Designing a minibinder against ribosomal silencing factor RsfS

RsfS is a bacterial protein that binds the large ribosomal subunit and keeps it from joining the small one. The site considered here spans a sheet face, a neighboring helical stretch and the loops around them.

Target sequence: MPKQEPIKGEPGSLHALVLESLDEDQAQDIVSIELIGKSSIADYMVVASGRSTRQVASMAAKMAERVKKAGYDSPRVEGLPAADWVLVDTGDVVVHLFRPEVRHFYNLERMWGFGDDAPVSKAEA

Starting binder, 87 residues: MSEEELAERIFERILERVKREMPELEDLDTEENIRDIREFIRYAIEGDAEGVGKILMKALKKGDYDLLQLLFYVMFRAFMEEREELQ

Modelled complex:
């Protein structure tokens, strides 16, 4: 697969740390949805895929470790050990990590293609 | 367990989580939102990707991003519960 161009978050933010963590672990098809000013729950929702359940589990664990080491509260992680869909909830940034077949089953790509109504950033090849 | 019983169990878990961990979402208990969440759970259990997508797009088109996030959690929870019930 060609290398994706990273999505850049605001420097020093939790959002940037999450995106960098996914990029370092070679997550695929990273999508970031900006919710600042639109949601009372989170500032961002981030979606990404891993090529195997092992990679999905590893990305989740490493993200949680990196977030904690950076001084943020420990995220809640659900979906282990199966790791075909893992939720990493940091509060301000909510991350969904998928195996591609689960992601494709729900046809989530139509959401990112919805016109000008969604503030969505995608990693580019 | 029947799909109806599974759907009701998932719905009860969603309400418990909203009450306990997402107090800012208590305003999502409108009759319309409750109906959409129940339909969404049924679509998720049935594997009806078109139905799931329709309700997600409805929330997105309305700009109701709190509901959108709750629906993602509902979908996640239904996925987890369905795996358990198939054992």
């Amino acid at each position: 697969m060609p290398k994706q161009e990273p999505i850049k978050g605001e420097p020093g933010s939790l959002h940037a740390l999450v995106l960098e963590s996914l990029d370092e672990d070679q997550a695929q098809d990273i999508v970031s949805i900006e919710l600042i000013g639109k949601s009372s729950i989170a500032d961002y929702m981030v979606v990404a895929s891993g090529r195997s359940t092992r990679q999905v589990a590893s990305m989740a664990a490493k993200m949680a470790e990196r977030v904690k080491k950076a001084g943020y509260d420990s995220p809640r992680v659900e979906g282990l050990p199966a790791a075909d869909w893992v939720l990493v909830d940091t509060g301000d940034v909510v991350v969904h990590l998928f195996r591609p077949e689960v992601r494709h089953f729900y046809n989530l790509e139509r959401m990112w293609g919805f016109g000008d109504d969604a503030p969505v950033s995608k990693a580019e090849a | 367990m029947s799909e109806e019983e599974l759907a009701e169990r998932i719905f009860e878990r969603i309400l418990e989580r909203v009450k306990r961990e997402m107090p800012e979402l208590e305003d999502l208990d409108t009759e319309e939102n409750i109906r959409d969440i129940r339909e969404f759970i049924r679509y998720a259990i049935e594997g009806d990707a078109e139905g799931v997508g329709k309700i997600l797009m409805k929330a997105l088109k309305k700009g109701d991003y709190d509901l959108l996030q709750l629906l993602f959690y509902v979908m996640f929870r239904a996925f987890m519960e369905e795996r358990e019930e198939l054992q």

Every structure and outcome here is computed, so statements about binding are predictions from a model's interface score, not measurements. Substitutions are always in the binder, and each design is compared with the working design, the best so far.

What happens when A49K in helix 3 is paired with R77N in helix 4? Predicted binding is far weaker. K49 rests against the target's F105, which alanine only grazed, while N77 loses arginine's salt bridge to the target's E78. That loss is a plausible cause, but neither substitution is tried alone.

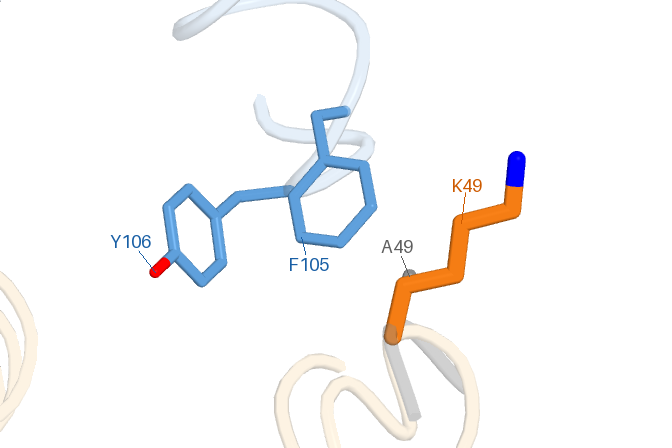
A49K beside the target's F105 and Y106, with the old side chain in gray, the new one in orange and target residues in blue. The close-ups each come from a single predicted structure, whose polar contacts are dashed; a bond that most other predictions lack is treated as absent in the text.

How does E24D, in a binder loop, fare? It is predicted to be neutral, and the start remains the working design. Glutamate lies against the target's S40, which the shorter aspartate hardly reaches, so this contact seems to matter little.

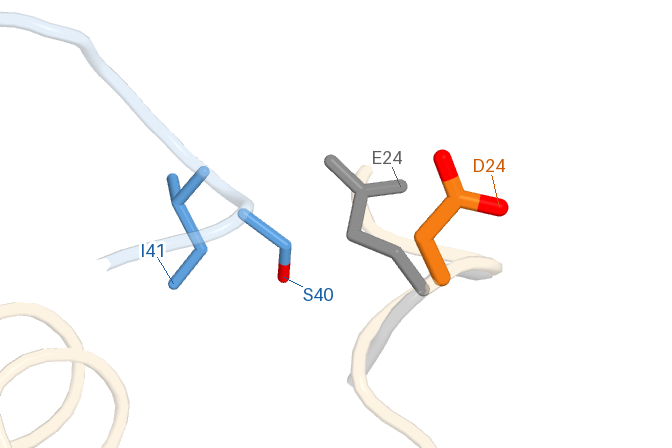
E24D near the target's S40 and I41.

What does F76W do in helix 4? It is predicted to destabilize the complex. Phenylalanine sits against the target's E78, G79, W85 and L87, and tryptophan keeps all but G79. The larger double ring may fit this part of the sheet less well.

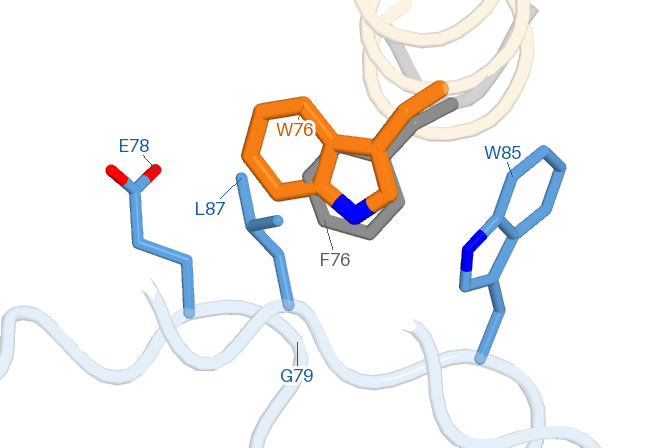
F76W with the target's E78, G79, W85 and L87.

What comes of G53N in helix 3 together with F79R in helix 4? The design is expected to be a stronger binder and becomes the working design. Where glycine only brushed the target's R110, N53 hydrogen bonds to it and to the backbone of Y106 and N107. R79 trades phenylalanine's packing on the target's D84 and W85 for a salt bridge to D84, still touching V102. Both add polar pairings, and either could supply the gain.

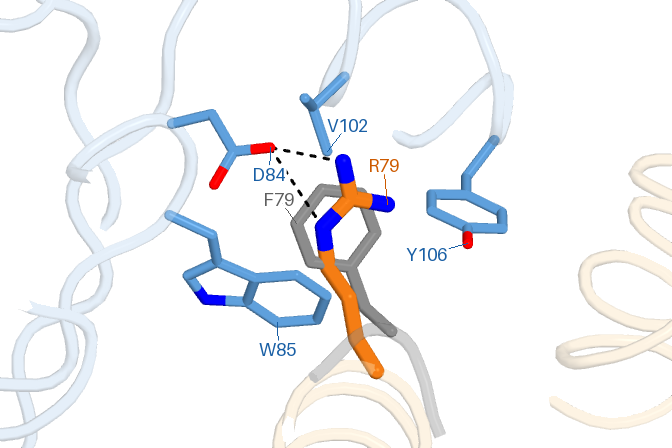
F79R with the target's D84, W85, V102 and Y106.

How does F76H compare? It is about level by the score and is not kept. Histidine loses phenylalanine's contacts with the target's G79 and V86 but stays against E78, W85 and L87, adding hydrogen bonds to the backbone of E78 and W85. A compact ring with polar atoms may recover what it gives up in packing.

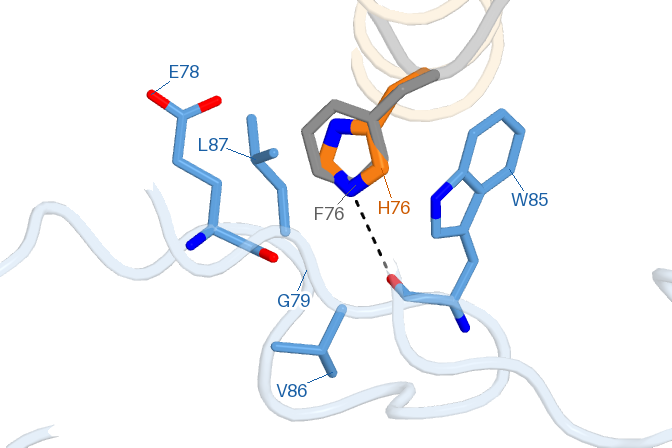
F76H among the target's E78, G79, W85, V86 and L87.

What is the effect of G47M, in the loop before helix 3? Predicted binding is essentially unchanged, and glycine stays. Methionine leans on the target's F105, which glycine scarcely meets, yet the extra hydrophobic contact brings no evident benefit.

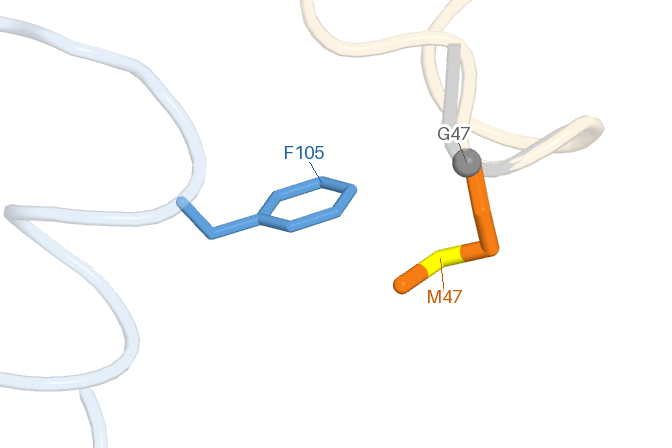
G47M beside the target's F105.

What about Q69L in helix 4? It is predicted to stabilize the complex and is carried forward. Glutamine touches the target's L35 and I41 and hydrogen bonds to S39. Leucine gives up that bond, keeps both packing partners and adds A42, M45 and V94. These form a hydrophobic pocket, which probably suits a branched hydrocarbon better than a polar amide.

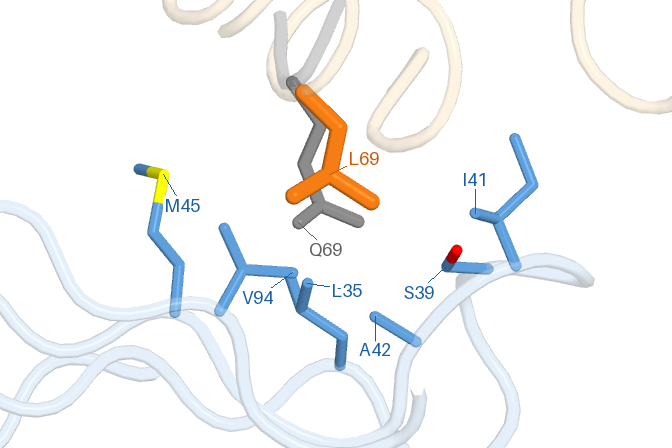
Q69L with the target's L35, S39, I41, A42, M45 and V94.

How do D66F and F76N, both in helix 4, fare together? The design is far inferior by the score. The substitutions remove an aspartate that hydrogen bonds to the target's S39 and S40, and the ring that covers W85 and L87. The binder can no longer be placed reliably, so its new contacts are unknown and the loss cannot be apportioned.

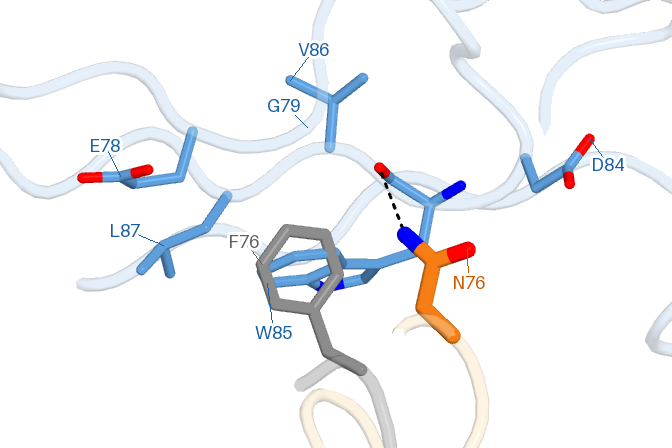
F76N near the target's E78, G79, D84, W85, V86 and L87.

What does G47W do? It is predicted to be deleterious. Tryptophan reaches the target's F105, as methionine did, and the binder's A49 also settles against F105, while its R79 loses the target's V102. Neither replacement for glycine helps, and the bulkier one may disturb the fit nearby.

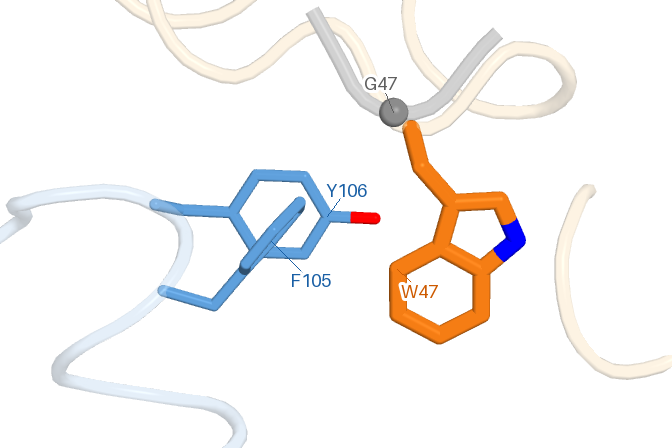
G47W beside the target's F105 and Y106.

How does D66T fare? Predicted binding holds about steady, and aspartate is retained. Threonine keeps a hydrogen bond to the target's S39 but drops those to S40, along with the packing on S39 and I41. A small polar side chain seems sufficient here, even without a charge.

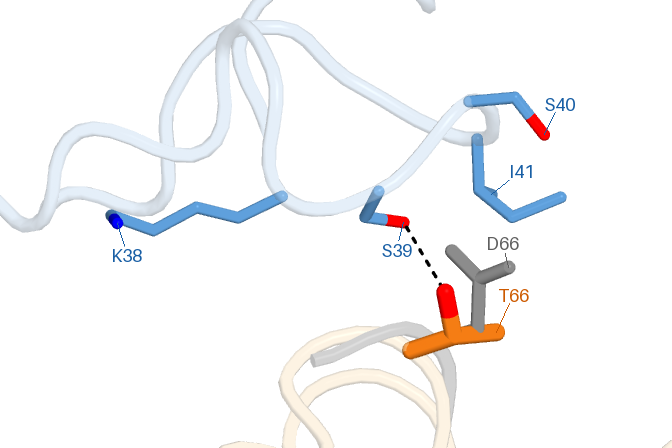
D66T with the target's K38, S39, S40 and I41.

What follows from R17M in helix 1? This design is expected to be a weaker binder. The arginine forms salt bridges with the target's E78 and D89 in the starting model, but it has no consistent target contact in the working design, and neither does methionine. The contacts do not explain the result.

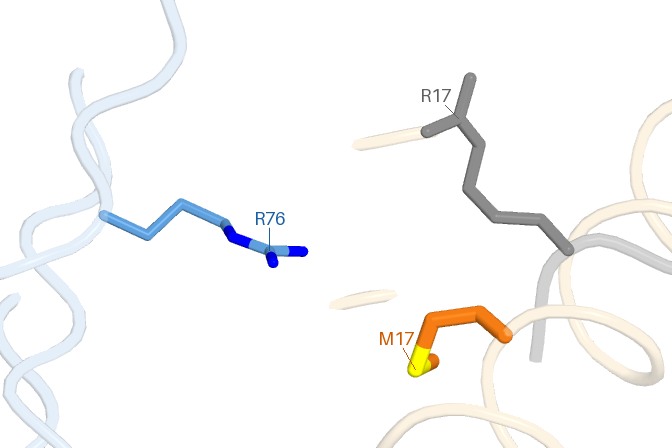
R17M near the target's R76.

What happens when N53D is combined with R83F in helix 4? Predicted binding is weaker. D53 gains a salt bridge to the target's R110 but loses asparagine's hydrogen bonds to the backbone of Y106 and N107, perhaps because a carboxylate cannot donate them. F83 gives up arginine's salt bridge to the target's D84 and finds no lasting partner. Either loss could be responsible.

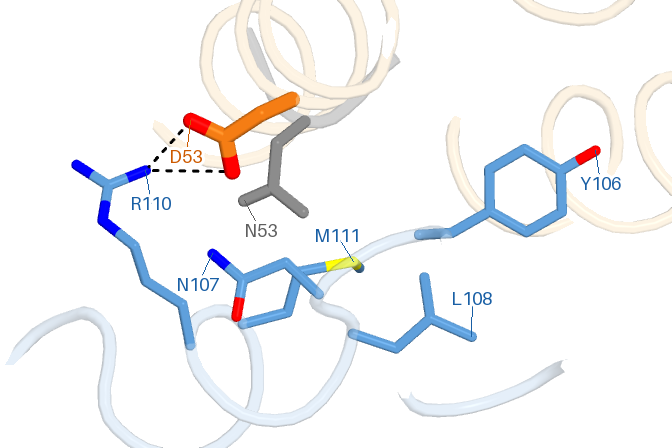
N53D with the target's Y106, N107, L108, R110 and M111.

How does F76R compare? It is inferior by the score. Arginine forms a salt bridge with the target's E78 and still touches W85, but loses G79, V86 and L87. With phenylalanine and histidine ahead of both arginine and tryptophan, this position seems to prefer a single flat ring.

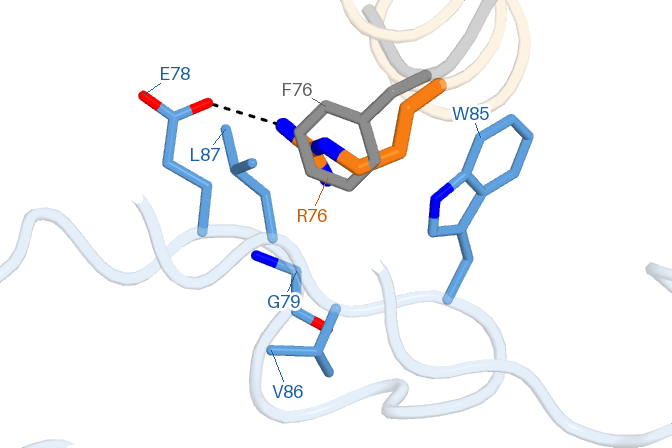
F76R among the target's E78, G79, W85, V86 and L87.

What does M57W do in helix 3? It is predicted to be neutral and is set aside. Methionine lies on the target's M111 and F114, whereas tryptophan lies on R110 and F114. The exchange appears even, suggesting room for different large hydrophobic side chains.

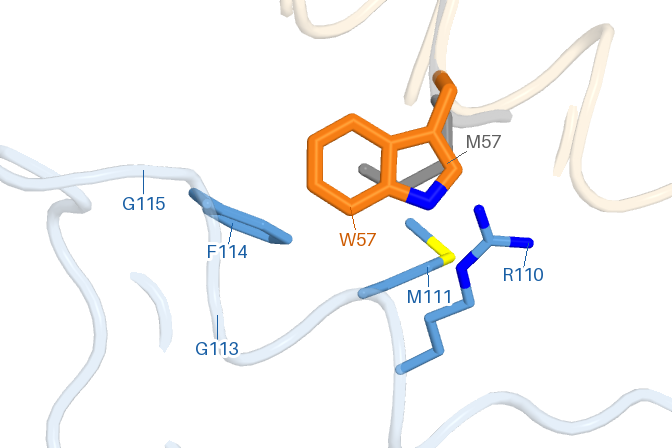
M57W with the target's R110, M111 and F114.

What comes of M75P with M80Y, both in helix 4? The pair is predicted to destabilize the complex greatly, and no dependable bound arrangement emerges. In the working design M75 packs against the target's W85 and Y106, while M80 only skims G79. Proline lacks the backbone NH that a helix needs, making it the likelier cause, though the two are not separated.

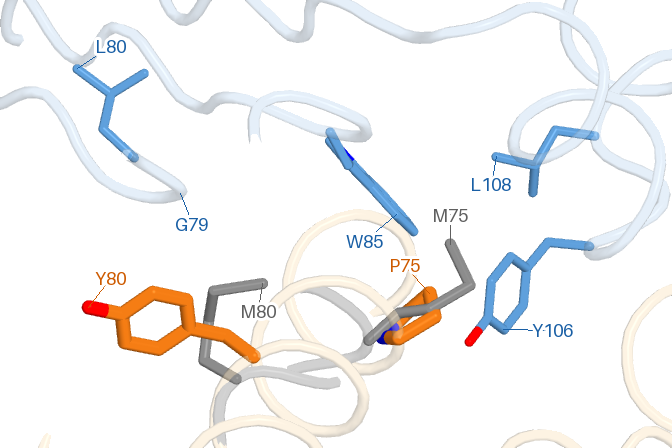
M80Y and M75P near the target's G79, L80, W85, Y106 and L108.

How do L68F and R79L fare together in helix 4? Predicted binding is much the same, and neither is kept. F68 adds the target's M45 to leucine's contact with M111. L79 loses the salt bridge to the target's D84 and the contact with V102, and only grazes W85. Nearby, the binder's F72 shifts off M111 and onto W85 and F98. A gain may offset a loss, or both substitutions may matter little.

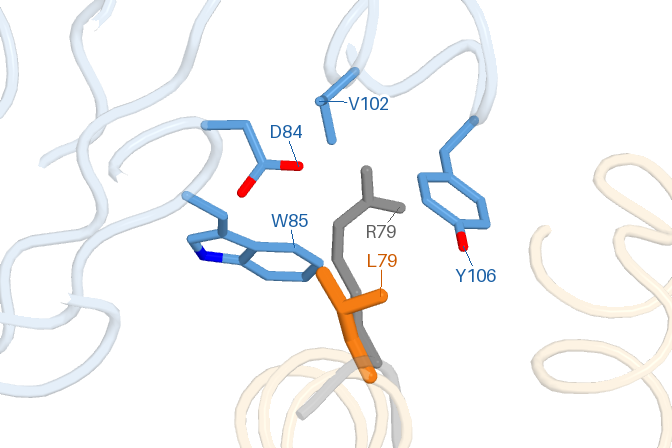
R79L with the target's D84, W85, V102 and Y106.

What is the effect of K61W in helix 3? The design is roughly tied by the score, and lysine stays. Lysine lies against the target's F114, while tryptophan makes no persistent target contact, so this interaction appears dispensable.

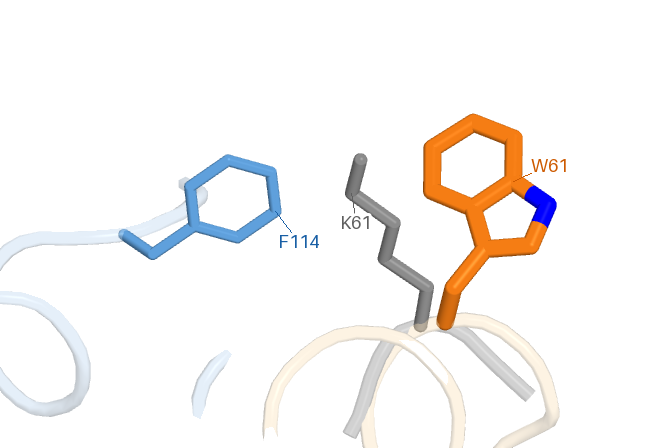
K61W beside the target's F114.

What about A44M in helix 2? It is predicted to be beneficial and joins the working design. Alanine falls just short of the target's Y106, whereas the longer, flexible methionine packs against it, probably filling space beside the ring. The binder's A49 also gains contact with the target's F105, and its N53 regains a hydrogen bond to the target's R110.

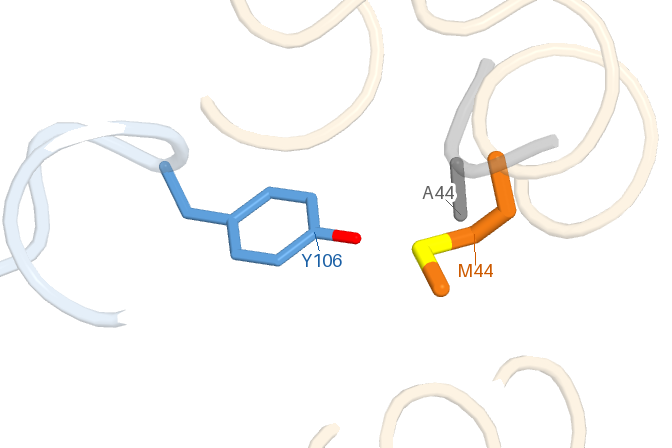
A44M beside the target's Y106.

How does R79Y fare? Predicted binding is weaker. Tyrosine keeps contact with the target's W85 and V102 but replaces the salt bridge to D84 with a hydrogen bond and packing, and the binder's M75 loses the target's Y106. Since leucine was tolerated here alongside L68F, lost charge may not be the whole reason, and the rigid ring may also unsettle its neighbors.

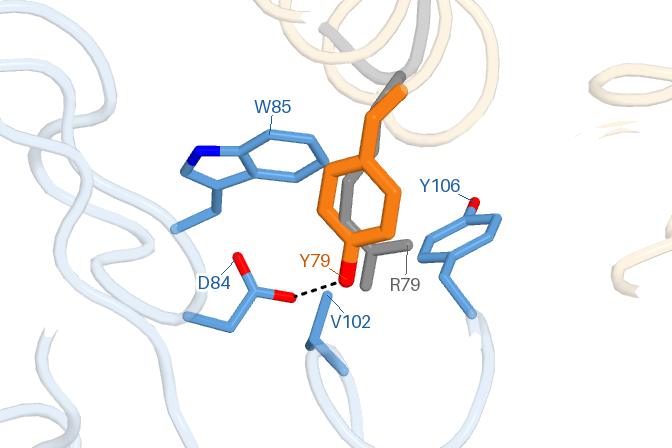
R79Y with the target's D84, W85, V102 and Y106.

The best design overall carries A44M, G53N, Q69L and F79R. It is expected to be a far stronger binder than the start, and its interface is predicted with confidence.

Final sequence: MSEEELAERIFERILERVKREMPELEDLDTEENIRDIREFIRYMIEGDAEGVNKILMKALKKGDYDLLLLLFYVMFRARMEEREELQ

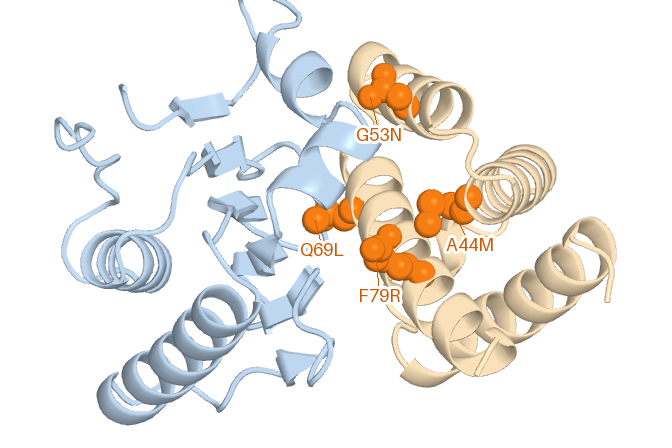
The final complex, with the target in pale blue, the binder in pale orange and side chains that differ from the start as orange spheres.

What does RsfS want from a binder? The predictions favor a hydrophobic core supplied by helices 3 and 4, with help from helix 2. Leucine at binder position 69 fills the pocket of the target's L35, I41, A42, M45 and V94, and methionine at 44 reaches the target's Y106. Position 76 does best with a single ring, phenylalanine or histidine, over the target's W85 and L87. The binder's V52, L56, L60 and F72 also cover the target's Y106 and M111 region, though they are never varied.

Around that core, the predictions favor matched polar groups: a small hydrogen-bonding side chain at binder position 66 for the target's S39, asparagine at 53 for the target's backbone at Y106 and N107, and arginines at 77, 79 and 83 facing the target's E78 and D84. The support for 53, 77 and 83 comes only from paired substitutions. Binder positions 24, 57 and 61 each tolerate the one replacement tried.

The predictions disfavor tryptophan at binder positions 47 and 76, arginine at 76, tyrosine at 79, methionine at 17 and, by inference, proline within helix 4. Added bulk is favored where it fills hydrophobic space, but a new contact alone does not ensure stronger predicted binding.